Researcher: The target is a bacterial IS110 family transposase: MNGIGIDVSKRQLDVGTTDGQTLQVSNSRSGFAELDLWLQGHPAVQIVLEATGGYEQPVLDFLHNAGHPVVRANALRARRLAQGMGQIAKTDRLDAYALAQMAALVKLPSYQPLEPWQRKMREFVRARRQ

The starting minibinder is: MSDEDEEEKLLLYYKWIMIIQVTLEEFKDYLSLEQLEKLAKILEKIIKKLKKSKGDSEDKEKLYKEAKKALKQVRKIIEEKRKEKEKS

Co-folded model of the target and the binder:
């Protein structure tokens, strides 16, 4: 055991573990509270979720602030492989189970939000570079 | 029936190849040699199983090619990290 994956969409979070447990909650503050309660009953080493163009940011920050070790992964190139595989790849996304397996496979660097001054510094540097 | 069992196996191999590819593309610099060798062993097992059950399926051929590409990538990263250790 010991991996949790979260498949993030606009309205829903689909959660799965390496041992097959599942949870679906809304992608909202009330859903995050439900998720946090559920996570207290399921101690995990790592949570992996997939970047979804910003829909993941609120739950990512919530999980970090609640003290959960969460990793954001970008699976866009793997989705291009999925689209090329025809009938095998009936979904174009890593499901929560696949993300949970990734979370159990190796220790990955946890998400760290930037401090406000670090955000301003990053934006300043980007403007100087163009 | 046997065809359905084969499709489930191919889906499983596909998911593992994807997991490993994402892990390498996003996090290769954070992986130890031990972790990289673990990924390589998973890919080697998948390749062996695909080779034994290799038939006329286009999906099998594509998975075999992708698993070999990923294994080559993992081995390249392993070699690069070993050279870095020898220089220190």
């Amino acid at each position: 055991m010991n991996g949790i994956g979260i498949d993030v969409s606009k309205r829903q979070l689909d959660v799965g573990t390496t041992d097959g447990q599942t949870l679906q909650v809304s992608n909202s503050r009330s859903g995050f509270a439900e998720l946090d309660l559920w996570l207290q009953g399921h101690p995990a080493v790592q949570i992996v979720l997939e970047a979804t163009g910003g829909y993941e940011q609120p739950v990512l920050d919530f999980l970090h602030n609640a003290g959960h070790p969460v990793v954001r992964a970008n699976a866009l190139r793997a989705r291009r492989l999925a689209q090329g595989m025809g009938q095998i790849a009936k979904t174009d996304r890593l499901d929560a189970y696949a993300l949970a397996q990734m979370a159990a496979l190796v220790k990955l660097p946890s998400y760290q939000p930037l401090e406000p001054w670090q955000r301003k510094m990053r934006e300043f540097v980007r403007a100087r570079r163009q | 029936m046997s065809d359905e069992d084969e499709e489930e196996k191919l889906l499983l191999y596909y998911k593992w190849i994807m997991i490993i590819q994402v892990t390498l593309e996003e996090f290769k610099d954070y992986l130890s040699l031990e972790q990289l060798e673990k990924l390589a062993k998973i890919l080697e097992k998948i390749i062996k199983k695909l080779k034994k059950s290799k038939g006329d399926s286009e999906d099998k051929e594509k998975l075999y090619k992708e698993a070999k590409k990923a294994l080559k990538q993992v081995r390249k990263i392993i070699e690069e990290k070993r050279k870095e250790k020898e220089k220190s």

All structures and binding outcomes here are computed, not measured.

Tell me plainly whether the binder edits M to Y at position 18, E to S at 26 and F to Y at 27 help or harm binding.

Modeller: They greatly harm predicted binding. Originally, binder M18 meets target A78, L81 and L94, E26 meets target N74, and F27 sits among target V71, M102, L108 and P109. No reliable pose emerges afterwards; tyrosine's hydroxyl may suit the greasy patches poorly.

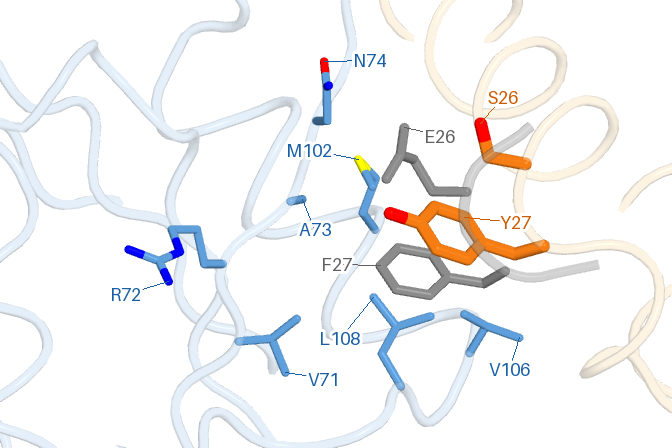
F to Y at 27 and E to S at 26 (old gray, new orange) appear beside target V71, N74 and L108 (blue). Throughout, dashed lines are the polar contacts of just the one model drawn; the discussion ignores those that don't recur across predictions.

Researcher: Would one anticipate weaker binding from I to M at position 17, T to L at 23 and E to N at 26?

Modeller: Yes, weaker binding is anticipated. In the parent, the best design so far, I17 grazes target L81, and T23 grazes target M102, V106 and L108. The variant's placement is uncertain, so contacts cannot explain the loss.

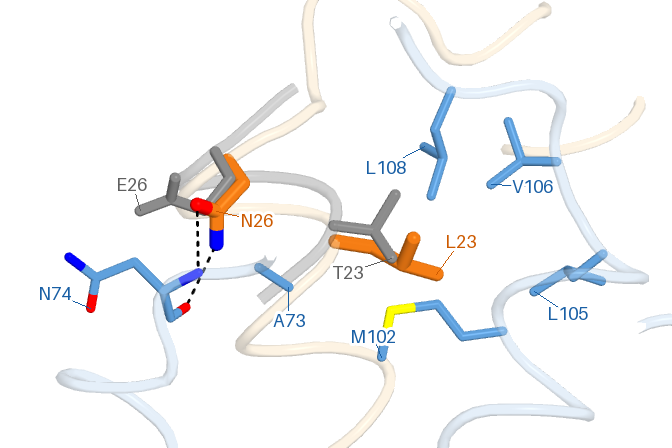
T to L at 23 and E to N at 26 appear with target N74, M102 and V106.

Researcher: Do E to Y at position 26, F to T at 27 and I to L at 42 strengthen binding?

Modeller: No, predicted binding gets much weaker, with no dependable pose. Small, polar threonine probably cannot cover the hydrophobic target patch under binder F27.

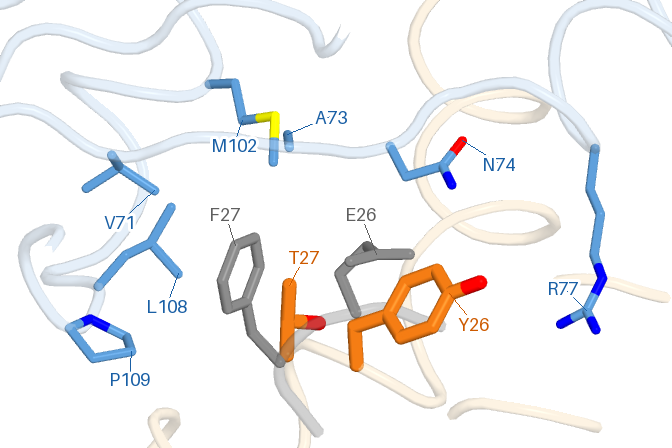
F to T at 27 and E to Y at 26 are overlaid on the parent's pose beside target V71, N74 and L108.

Researcher: How's binding affected by T to I at position 23, E to N at 26 and Q to D at 35?

Modeller: Very positively, as modelled, making this the parent. Binder I23 nestles against hydrophobic target M102 and V106, which threonine only grazed. Binder N26 and D35 gain hydrogen bonds to the target backbone at N74 and K107, respectively. Any of the three may contribute.

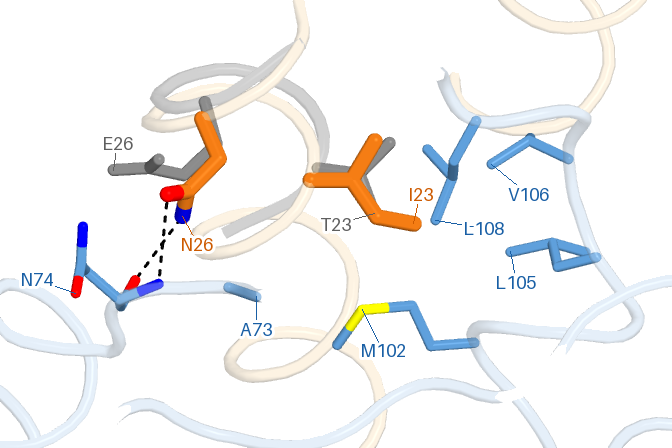
T to I at 23 and E to N at 26 appear with target N74, M102 and V106.

Researcher: Do V to I at position 22, D to E at 35 and K to V at 62 help or harm?

Modeller: They harm predicted binding. Binder I22 adds target A78, E35 keeps aspartate's contacts, and V62 loses target L81. Crowding at 22 or shorter reach at 62 could be responsible.

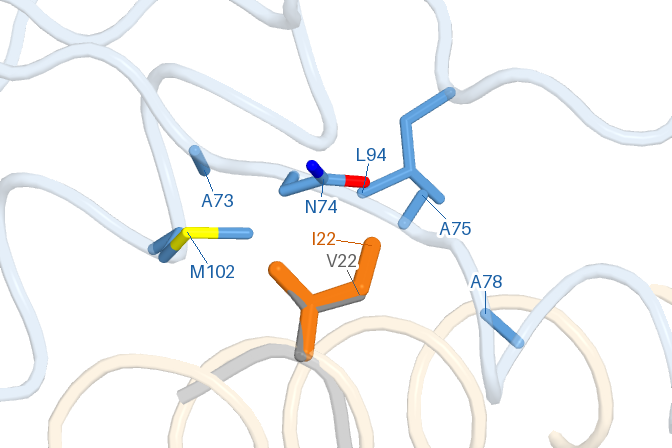
V to I at 22 appears with target A75, A78 and L94.

Researcher: Would one expect weaker binding from Y to M at position 14 and Y to I at 30?

Modeller: Yes, far weaker binding is expected. The parent's Y14 lies against target L81, A82, M85 and A89 and hydrogen-bonds to T91's backbone; its Y30 covers target P109. Without a trustworthy pose, neither edit can be singled out.

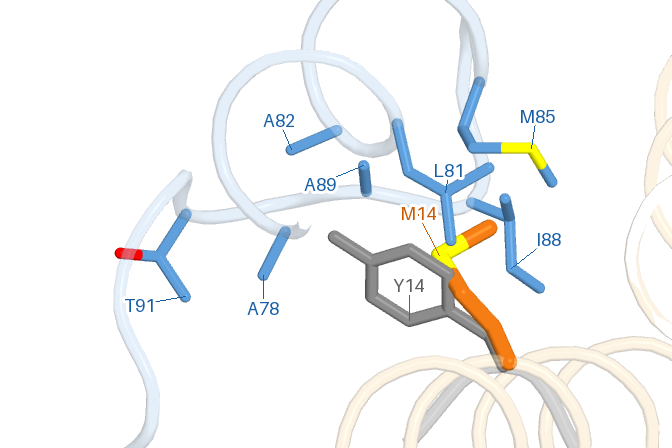
Y to M at 14 is overlaid on the parent's pose beside target M85 and T91.

Researcher: Do I to V at position 19, V to Y at 22 and K to Q at 62 strengthen binding?

Modeller: No, computed binding falls sharply. Binder V19 keeps its partners, and Y22 gains hydrogen bonds to target E50 and N74's backbone. But Q62 loses target L81 and G84, and binder M18 loses target A78, perhaps displaced by the bulky ring.

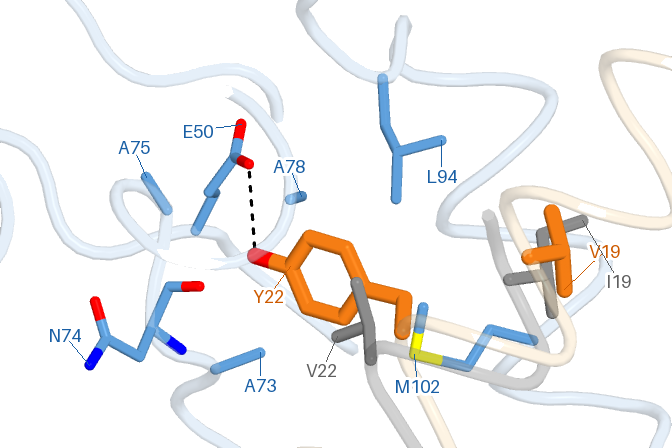
V to Y at 22 and I to V at 19 appear with target E50, A78 and M102.

Researcher: How's binding affected by L to M at position 11, M to L at 18 and N to V at 26?

Modeller: Negatively, in the prediction. Binder M11 leaves target I88, and L18 loses target A78. Valine's side chain cannot hydrogen-bond to target N74's backbone, plausibly another cost.

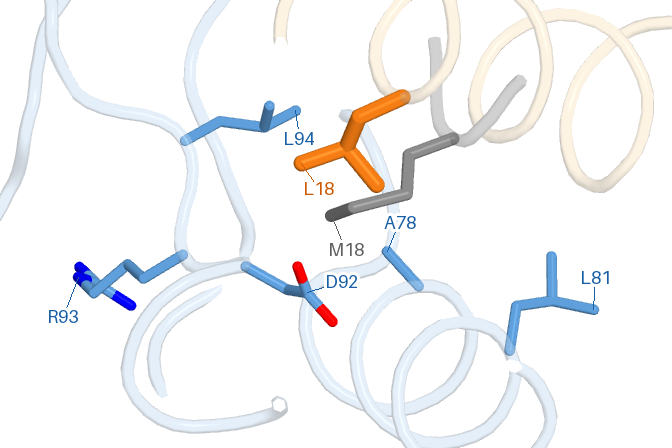
M to L at 18 appears with target A78 and L94.

Researcher: Tell me whether I to V at position 23, K to R at 38 and K to M at 69 help or harm.

Modeller: They harm predicted binding greatly. Binder V23 and R38 keep their partners, and M69 stays unengaged. Binder I42 and K62 lose target L105 and L81, respectively, which hardly explains so large a drop.

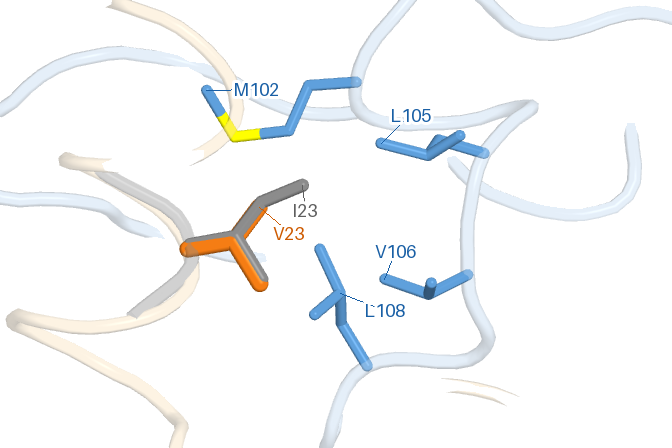
I to V at 23 appears with target M102 and V106.

Researcher: Would one anticipate weaker binding from M to R at position 18, Q to E at 21 and D to E at 35?

Modeller: Yes, weaker binding is anticipated. Binder R18 hydrogen-bonds to target D92's backbone but brings charge among nonpolar A78, L81 and L94, possibly a poor trade. Binder E21 loses target R77.

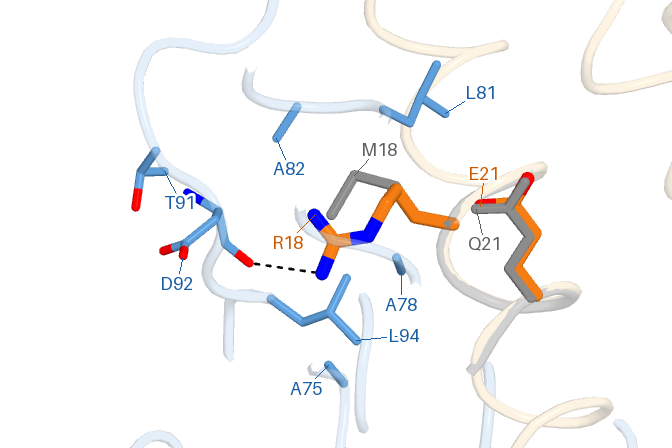
M to R at 18 and Q to E at 21 appear with target A78, D92 and L94.

Researcher: Do I to K at position 42, D to G at 59 and L to S at 63 strengthen binding?

Modeller: No, modelled binding gets much weaker. Binder K42 leaves target L105, G59 trades target M85 and I88 for a backbone hydrogen bond with G84, and S63 loses target M85. Reduced hydrophobic coverage probably matters.

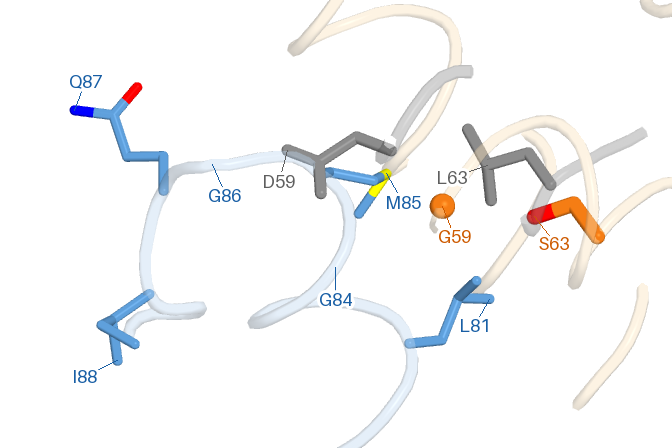
D to G at 59 and L to S at 63 appear with target G84, M85 and I88.

Researcher: How's binding affected by K to M at position 15, V to T at 22 and I to V at 42?

Modeller: It isn't really, as predicted, so the parent stays. Binder M15 swaps a salt bridge with target D95 for packing against Y97 and A98. T22 loses target A75, and V42 loses target L105. Gains and losses may cancel.

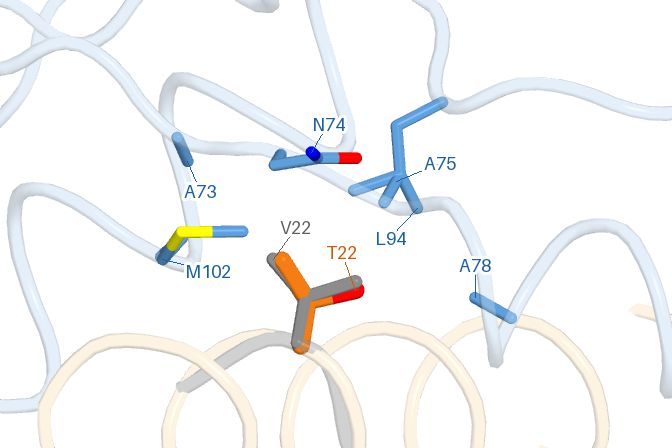
V to T at 22 appears with target A75, L94 and M102.

Researcher: Do V to L at position 22, D to G at 35 and K to Y at 62 help or harm?

Modeller: They badly harm predicted binding, leaving the pose uncertain. Leucine may crowd target A75, L94 and M102, while glycine may loosen the binder's second helix beside target V106.

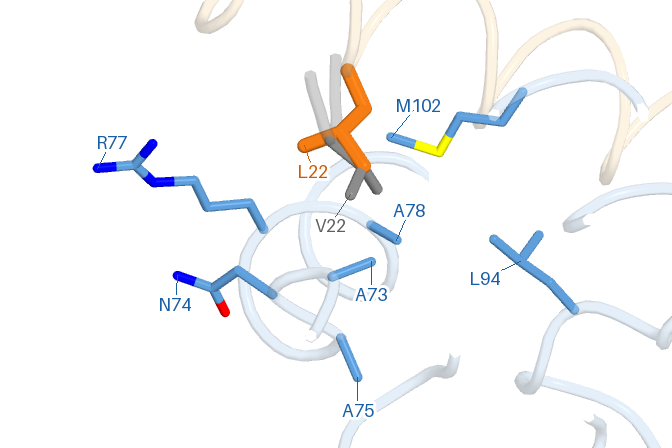
V to L at 22 appears with target A75, L94 and M102.

Researcher: Would one expect weaker binding from D to K at position 3, Y to M at 14 and K to M at 15?

Modeller: No, better binding is expected, and this becomes the parent. Binder K3 makes no lasting contact. M14 keeps tyrosine's packing without its hydrogen bond, M15 meets target Y97 and A98, and binder M18 gains target L81 and A82. Flexible methionines may fit this nonpolar surface well together.

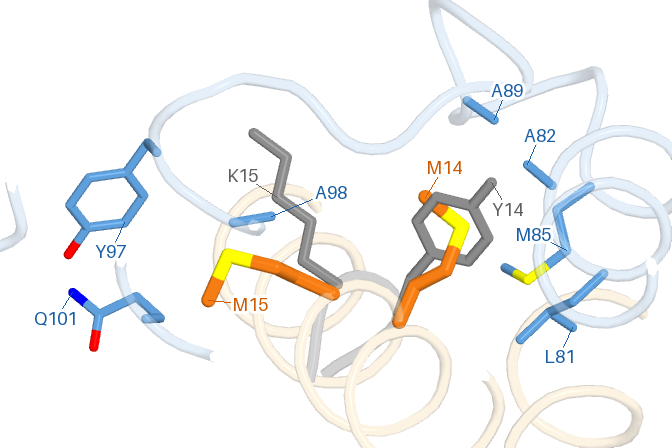
Y to M at 14 and K to M at 15 appear with target M85, Y97 and A98.

Researcher: Do M to L at position 18 and F to M at 27 strengthen binding?

Modeller: No, predicted binding weakens greatly, without a settled pose. Branched leucine may fit poorly between target A78 and L94, and methionine may not replace the ring against target V71, A73, L108 and P109.

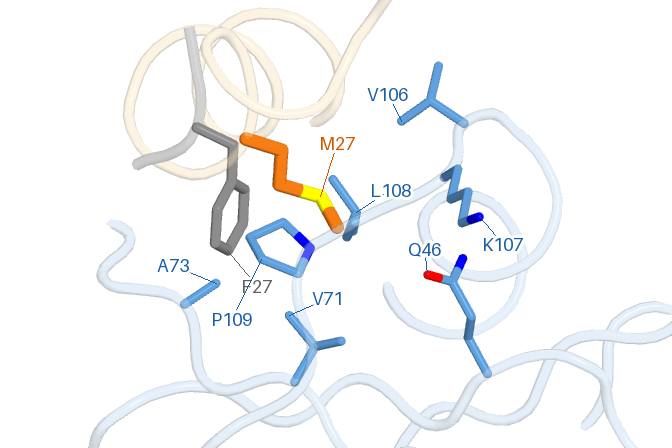
F to M at 27 is overlaid on the parent's pose beside target V71, L108 and P109.

Researcher: How's binding affected by W to L at position 16 and E to T at 25?

Modeller: Negatively, as computed. Binder L16 loses tryptophan's contacts with target Q101 and L105, and T25 loses the hydrogen bond to target R77's backbone. Both replacements seem too short.

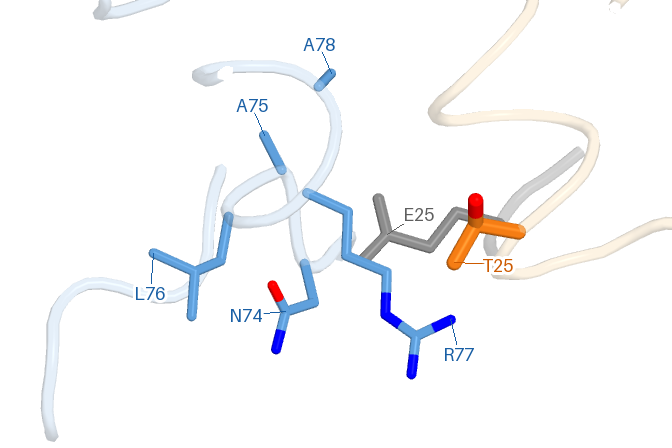
E to T at 25 appears with target L76 and R77.

Researcher: Tell me whether Q to F at position 21, E to R at 25 and Q to M at 73 help or harm.

Modeller: They harm predicted binding severely, and the pose is unreliable. Of the three parent residues, only E25 engages firmly; arginine there could forfeit its hydrogen bond and repel target R77.

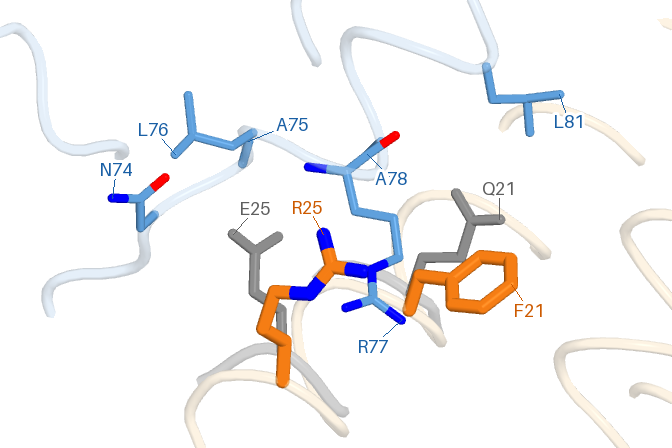
E to R at 25 and Q to F at 21 are overlaid on the parent's pose beside target R77 and L81.

Researcher: Would one anticipate weaker binding from L to K at position 11 and V to T at 22?

Modeller: No, better binding is anticipated, making this the parent. Binder K11 only brushes target I88 and K90, whereas leucine rested on I88. Binder T22 keeps target A75 and M102 and adds L94. Valine-sized threonine may suit this snug site, though neither edit is isolated.

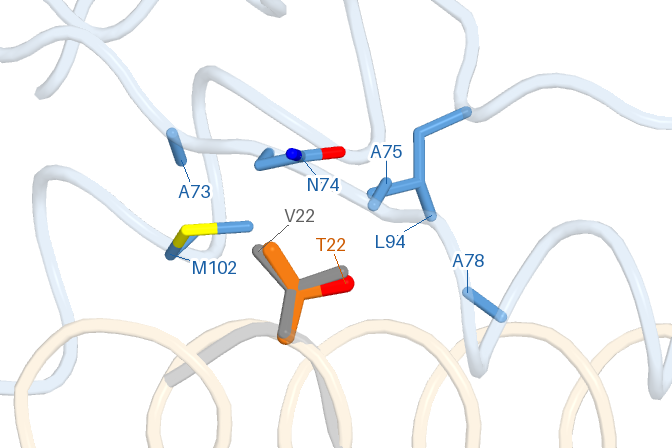
V to T at 22 appears with target A75, L94 and M102.

Researcher: Do K to I at position 62 and Q to E at 73 strengthen binding?

Modeller: No, predicted binding stays about the same, and the parent remains. Binder E73 gains a salt bridge with target R77 while I62 loses target L81, perhaps offsetting it.

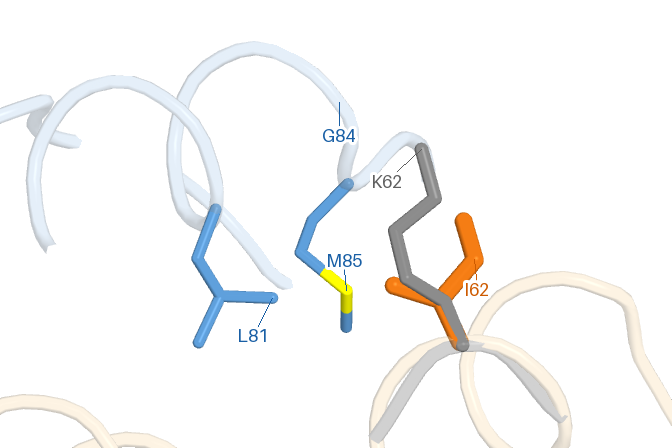
K to I at 62 appears with target L81 and M85.

Researcher: Which design is best overall?

Modeller: The current parent, predicted to bind far better than the start: MSKEDEEEKLKLYMMWIMIIQTILENFKDYLSLEDLEKLAKILEKIIKKLKKSKGDSEDKEKLYKEAKKALKQVRKIIEEKRKEKEKS

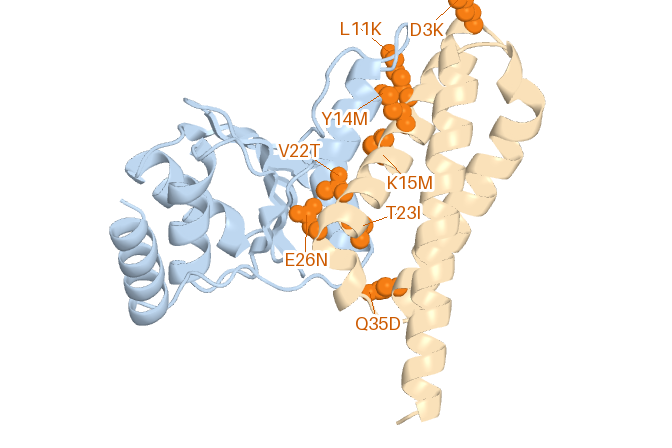
The final complex shows the target pale blue, the binder pale orange and changed side chains as orange spheres.

Researcher: What does this target want from a binder?

Modeller: The predictions favor a largely hydrophobic first helix: methionines at 14, 15 and 18 against target M85, Y97 and L94, tryptophan at 16 against target L105, isoleucines at 19 and 23 against target M102, and phenylalanine at 27 by target L108. Binder position 22 suits a small residue such as threonine. Polar binder E25, N26 and D35 hydrogen-bond to the target backbone, while binder I42, D59, K62 and L63 add packing from the other helices.

They disfavor bulk at 22, positive charge at 18 or 25, replacing the rings at 16 or 27, and shrinking 59 and 63. Because edits come in groups, each preference is an inference.